Mutating a nanobody against ribosomal silencing factor RsfS

The target is ribosomal silencing factor RsfS from Thermodesulfobacteriota: MSSRVKREALATKKTVLKPEDLARLMAQLALNKKVHDLVIIDVRGLSSYADFILVASARSARHVQGVADYLEEELYRENITPLGIEGTDEGQWVLMDYGDVVFHLFFEPVREFYDIEGLWMDATRIKPEDWGLVLAEPTEEDENK

The starting nanobody, numbered sequentially along its chain, is: QLQLVESGGGLVQPGGSLRLSCEASGFTVGSYSMGWYRQAPGKQRELVAYIFRIGFTIYADSVKGRFTISRDNAKNTVYLQMNSLRPEDTAIYYCAKSEGGTPSLSKAYWGKGTPVTVSS

All the structures and effects described here are computed from models of the binding interface, not measured.

Q: What does Ser33Ala do in CDR1, the nanobody's first binding loop?

A: The predicted effect is negative. Ser33 makes a hydrogen bond to the target's Glu78, whereas alanine has no lasting contact with the target. The mutation removes only a hydroxyl group, so the likely cost is depriving that carboxylate of a polar partner. The starting design remains the running best.

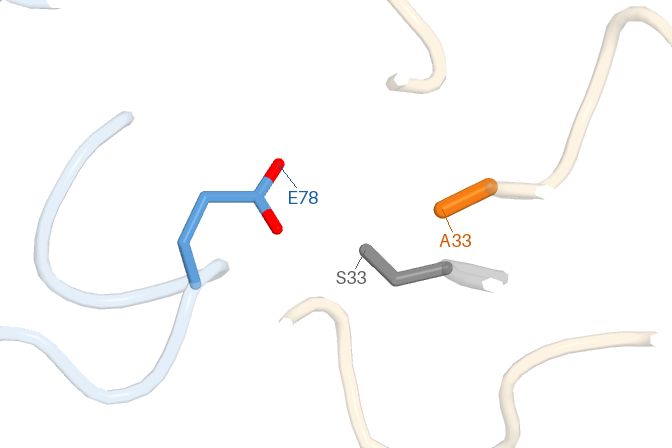
Ser33Ala is shown with target Glu78, with the old side chain in gray, the new one in orange and the target residue in blue. In every panel, a dashed line is a polar contact in that particular model; the text follows the consensus of the predictions, so the two can differ.

Q: What happens with Phe52Trp + Ile54Lys + Thr57Asp + Pro103Thr, three mutations in CDR2 and one in CDR3?

A: This variant is a much poorer predicted binder. In the running best, Phe52 rests against the target's Leu17, Leu25 and Glu78, Ile54 against its Leu29 and Pro103 against its Leu17, while Thr57 grazes its Arg24. The variant cannot be placed on the target with confidence, so its contacts are unknown. Adding bulk and charge at a largely hydrophobic patch is a plausible problem, but no single mutation can be blamed. All four are dropped.

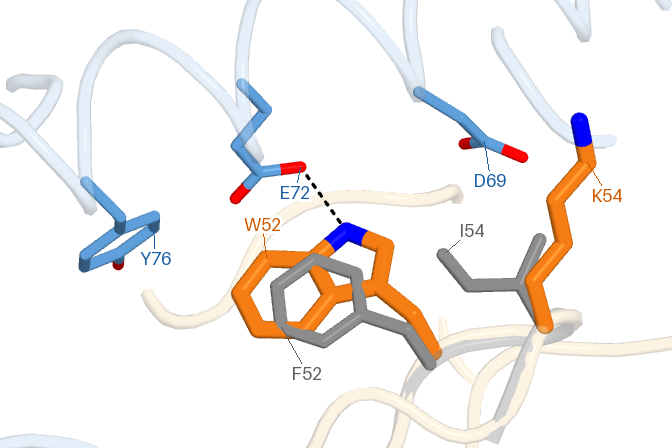
Phe52Trp and Ile54Lys are shown with target Asp69, Glu72 and Tyr76, with the old binder laid onto the new pose.

Q: How does Gly100Ala in CDR3 fare?

A: It is computed to be strongly unfavorable. Gly100 only brushes the target's Asn79, and the alanine variant has no reliable modelled placement, so contacts do not explain the size of the loss. Glycine may allow a backbone shape or a close approach that an added methyl group prevents. Gly100 stays.

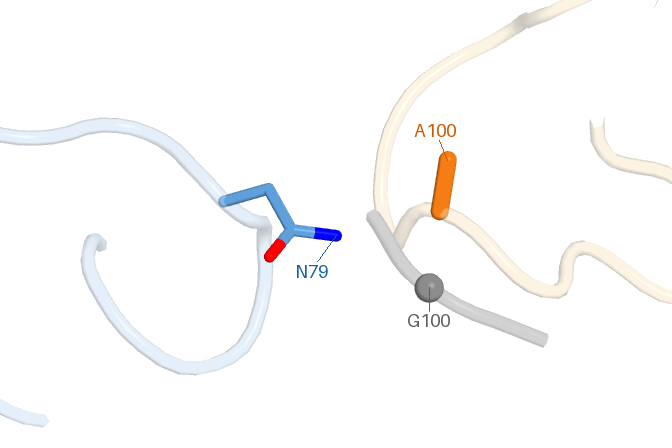
Gly100Ala is shown with target Asn79.

Q: What is the effect of Phe56Leu in CDR2?

A: The predicted effect is positive. Phe56 lies against the target's Arg24, Leu25 and Gln28, all on a helix, and leucine keeps the first two contacts. Nearby, the nanobody's Ile54 picks up target Gln28, and the backbone of its Thr57 gains a hydrogen bond to target Arg24. A smaller side chain that is still hydrophobic may let the loop settle more snugly on the helix. This variant becomes the running best.

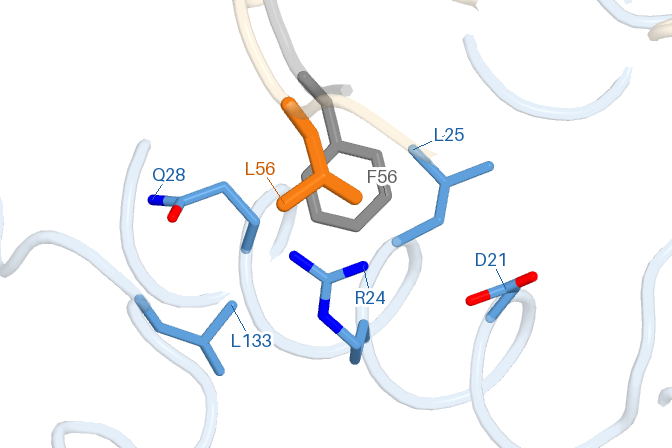
Phe56Leu is shown with target Asp21, Arg24, Leu25, Gln28 and Leu133.

Q: What does Pro103Ile do in CDR3?

A: It gives a better predicted binder. In the running best, Pro103 sits against the target's Val16. Isoleucine touches both that residue and the neighboring Thr15, and the nanobody shifts on the target. The branched side chain may cover this target loop better, though releasing proline's constraint on the backbone could also help. Pro103Ile is carried forward with Phe56Leu.

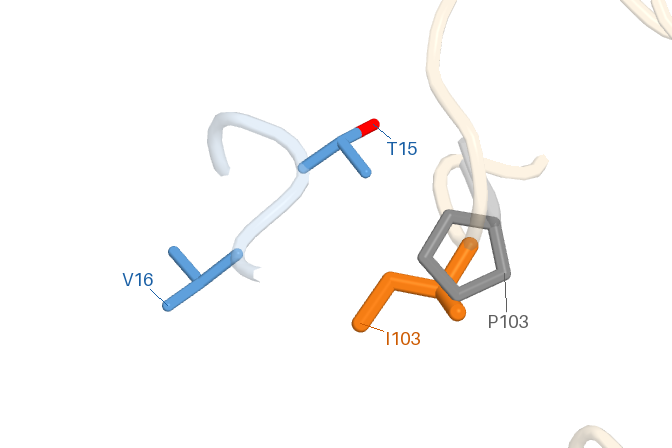
Pro103Ile is shown with target Thr15 and Val16, with the old binder laid onto the new pose.

Q: How about Gly101Lys, in the same loop?

A: This mutation is computed to be unfavorable. Gly101 lightly touches the target's Arg77, Glu78 and Asn79, while lysine keeps only a faint contact with Arg77. The new positive charge finds no salt bridge and sits near another positive residue, which may explain the loss. The running best is unchanged.

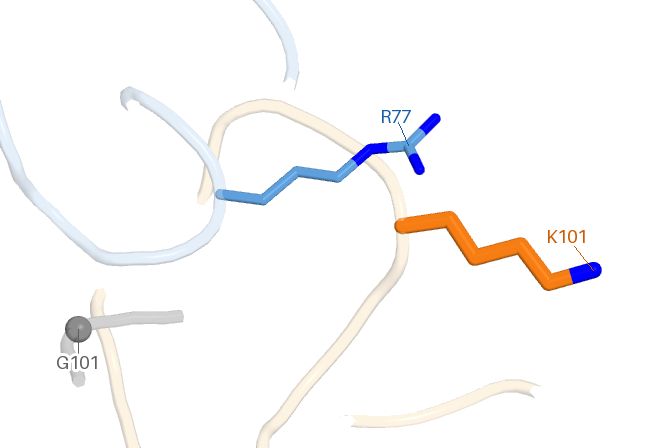
Gly101Lys is shown with target Arg77, with the old binder laid onto the new pose.

Q: What happens one residue along, with Thr102Gln?

A: The predicted effect is about neutral. Thr102 forms a hydrogen bond with the target's Glu78, which glutamine only skims. That bond seems to contribute little here, or its loss is offset in a way the contacts do not show. The running best keeps threonine.

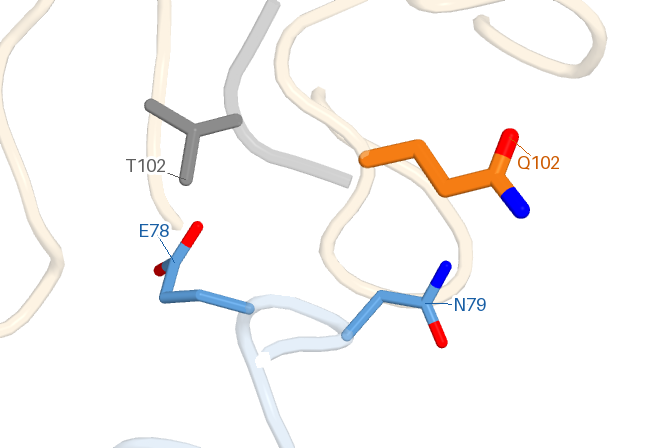
Thr102Gln is shown with target Glu78 and Asn79, with the old binder laid onto the new pose.

Q: How does Arg53Tyr in CDR2 fare?

A: The variant is a poorer predicted binder. Arg53 forms a salt bridge with the target's Glu74 and lies against its Arg77, despite their like charges. Tyrosine leans on Glu74 and makes a hydrogen bond to it, and the pose moves. A neutral hydroxyl appears to be an inadequate substitute for the charge pair, even though it removes a possible repulsion. Arg53 stays.

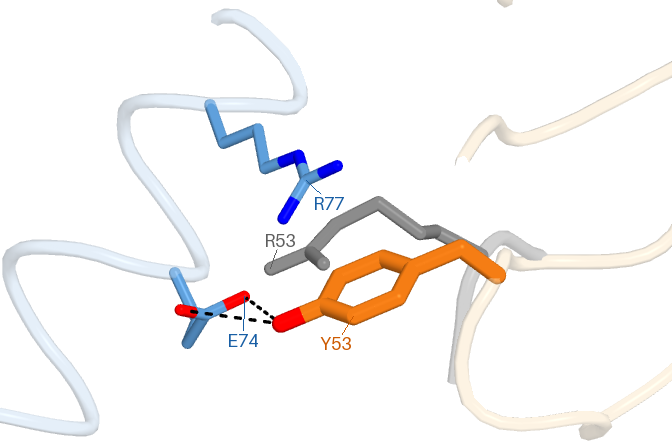
Arg53Tyr is shown with target Glu74 and Arg77.

Q: What does Ile54Val, also in CDR2, do?

A: Predicted binding is essentially unchanged. Ile54 contacts the target's Gln28 and Leu29. Valine, one carbon smaller, keeps only Leu29 in a shifted pose, which suggests that this hydrophobic contact is the more useful of the two. The variant does not replace the running best.

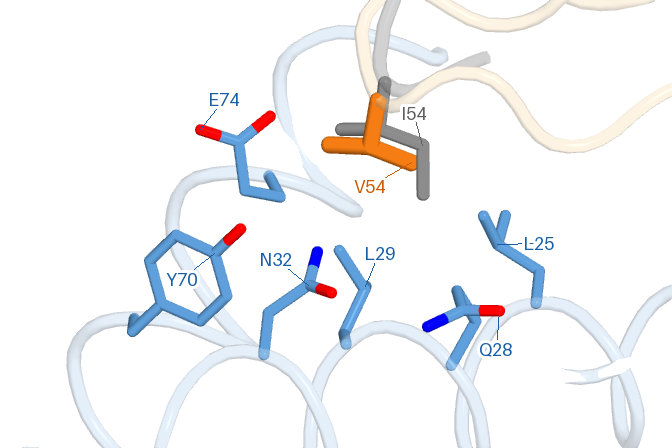
Ile54Val is shown with target Leu25, Gln28, Leu29, Asn32, Tyr70 and Glu74.

Q: What comes of Ile54Val + Gly101Ile + Thr102Gln + Leu105Arg, spanning CDR2 and CDR3?

A: The combination is computed to be favorable. The nanobody repositions, and where Gly101 made only glancing contacts, Ile101 nestles against the target's Thr15 and Leu17 and uses its backbone to hydrogen-bond with target Glu78. Gln102 trades threonine's hydrogen bond to Glu78 for one between their backbones. It also bonds to the backbone of target Leu17 and rests on target Ile80. Val54 again keeps target Leu29 and loses Gln28, while position 105 has no stable contact before or after.

Elsewhere, the nanobody's Tyr50 gains packing against target Glu78, its Glu99 backbone bonds to target Asn79, and its Ile103 loosens from target Thr15. Ile54Val and Thr102Gln are each neutral alone, which makes Ile101 a tempting explanation, but this variant does not isolate it. All four mutations enter the running best.

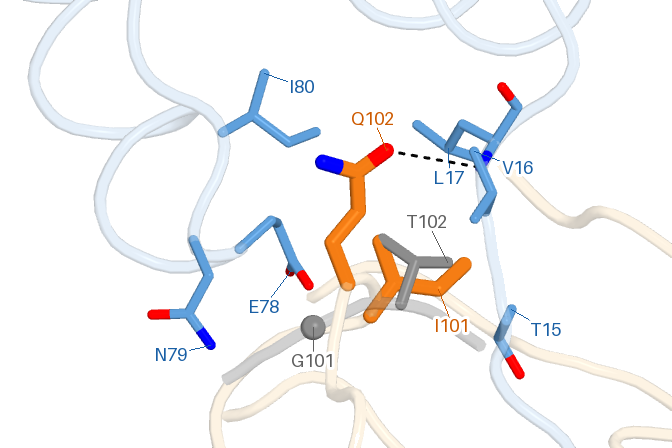
Thr102Gln and Gly101Ile are shown with target Thr15, Val16, Leu17, Glu78, Asn79 and Ile80.

Q: What comes of Arg53Phe + Glu99Gln + Gln102Ile + Ala108Leu, in the same two loops?

A: The predicted effect is strongly negative. Phe53 cannot make arginine's salt bridge and hardly reaches the target's Glu74 and Glu78. Gln99 loses the backbone bond to target Asn79, and Ile102 loses glutamine's contacts with target Leu17, Glu78 and Ile80. Position 108 has no persistent contact either way. As the pose changes, the nanobody's framework residues Gln44 and Glu46 leave target Lys13, and its Ile101 leaves target Thr15. Losing several polar links together probably matters, though their shares cannot be separated. The variant is set aside.

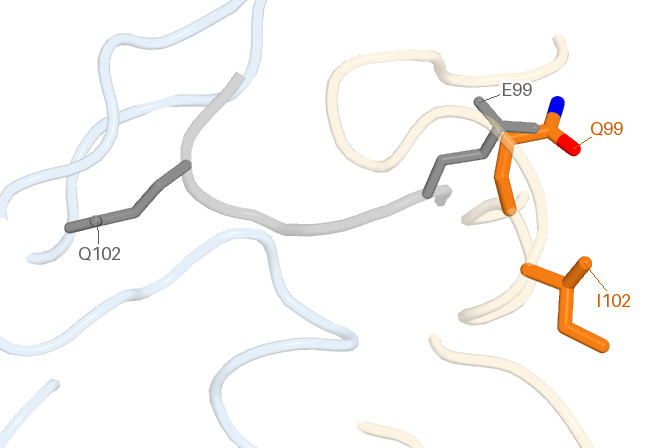
Gln102Ile and Glu99Gln are shown with the old binder laid onto the new pose.

Q: What is the effect of Ile101Lys in CDR3?

A: The result is a far poorer predicted binder. Lysine retains neither isoleucine's packing against the target's Thr15 and Leu17 nor its backbone bonds to target Glu78. The nanobody moves, and its framework residues Gln44 and Arg45 lose contacts along the target's Thr12 and Lys13. Lysine has now lost to both glycine and isoleucine here, suggesting that a long, charged side chain does not suit this partly hydrophobic spot. Ile101 stays.

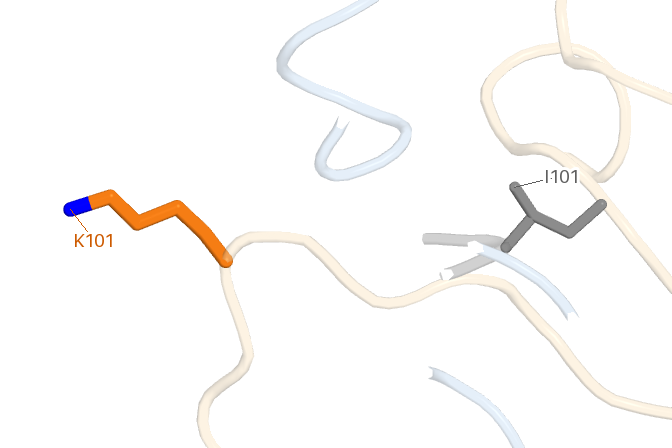
Ile101Lys is shown with the old binder laid onto the new pose.

Q: How does Phe52Leu in CDR2 fare?

A: It is computed to be unfavorable. Leucine preserves phenylalanine's contacts with the target's Leu25 and Glu78 but loses the one with its Leu17. The nanobody's Ile101 also slips off target Thr15. The aromatic ring seems to provide the reach needed to span this patch, so the swap that helps at position 56 hurts here. Phe52 is kept.

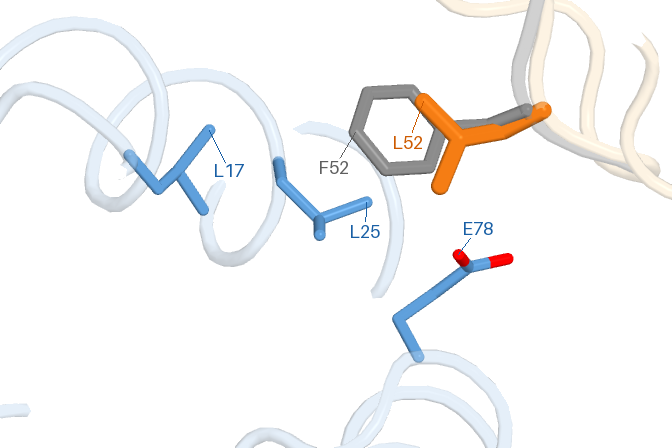
Phe52Leu is shown with target Leu17, Leu25 and Glu78.

Q: What happens with Ser33Ala + Arg53Tyr + Gln102Thr + Ile103Pro, across all three CDRs?

A: The predicted effect is negative, and large. Ala33 loses the hydrogen bond to target Glu78, and Tyr53 lies against target Arg77 with no salt bridge to Glu74. Thr102 replaces glutamine's bonds and packing with faint touches on the target's Thr15, Glu78 and Asn79. Pro103 loses even the light contacts of Ile103.

In the altered pose, the nanobody's Arg105 meets target Asn79, but its Arg45 leaves target Thr12 and Lys13, and its Tyr50 stops packing against target Glu78. Ser33Ala and Arg53Tyr are each unfavorable alone in earlier designs and probably contribute, although the two reversions may matter too. None is carried forward.

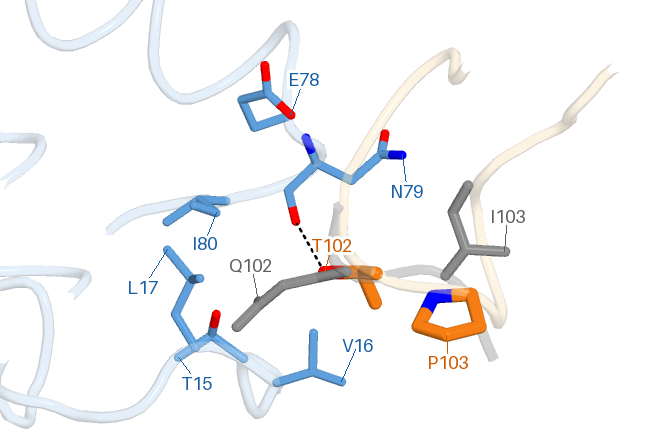
Gln102Thr and Ile103Pro are shown with target Thr15, Val16, Leu17, Glu78, Asn79 and Ile80.

Q: What does Thr57Trp do in CDR2?

A: It makes a poorer predicted binder. Position 57 bonds to the target's Arg24 through its backbone, and tryptophan keeps that bond without adding a contact. Meanwhile, the nanobody's Gln102 loses its hydrogen bond to the backbone of target Leu17. The large ring may disturb the interface indirectly, but the contacts do not show how. Thr57 stays.

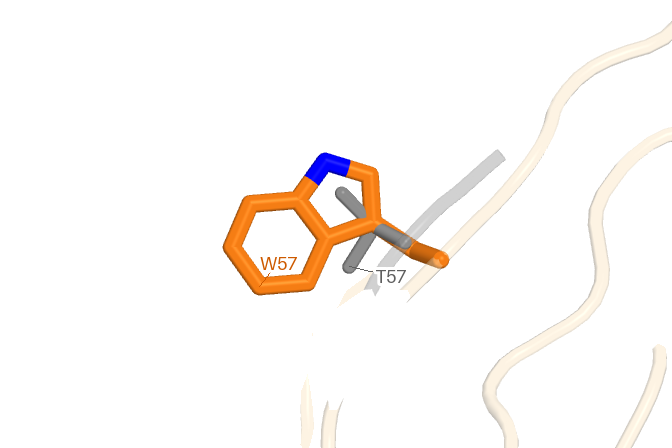
Thr57Trp is shown in close-up.

The best design overall carries Ile54Val + Phe56Leu + Gly101Ile + Thr102Gln + Pro103Ile + Leu105Arg. It is a far better predicted binder than the starting nanobody, and its interface is modelled with confidence.

Its sequence is: QLQLVESGGGLVQPGGSLRLSCEASGFTVGSYSMGWYRQAPGKQRELVAYIFRVGLTIYADSVKGRFTISRDNAKNTVYLQMNSLRPEDTAIYYCAKSEGIQISRSKAYWGKGTPVTVSS

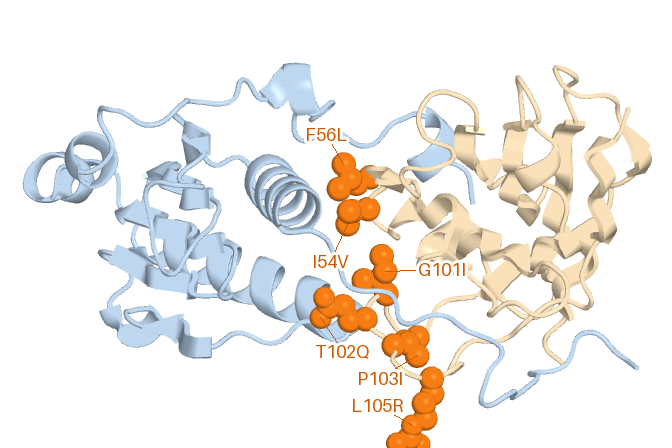
The whole final complex is shown with the target in pale blue, the nanobody in pale orange and the side chains that differ from the start as orange spheres.

The predictions favor a binder that covers the target's Leu17, Leu25 and Leu29 with hydrophobic side chains sized to each spot. On the nanobody, that means phenylalanine over leucine at 52, leucine over phenylalanine at 56, and either valine or isoleucine at 54. In CDR3, isoleucine is preferred to proline at 103, and the best design pairs Ile101 with Gln102 to link the target's Thr15 and Leu17 with its Glu78 and Ile80.

They also favor specific polar partners around that patch. Target Glu78 takes hydrogen bonds from the nanobody's Ser33, Tyr50 and CDR3 backbone, and target Glu74 pairs with the nanobody's Arg53. Framework residues Arg45 and Asp61 add salt bridges to the target's Glu8 and Lys18, respectively, though no variant tests them directly.

The changes to avoid, by these predictions, are removing the hydroxyl at 33, exchanging Arg53 for an aromatic residue, enlarging Gly100 even to alanine, and placing lysine at 101 or tryptophan at 57.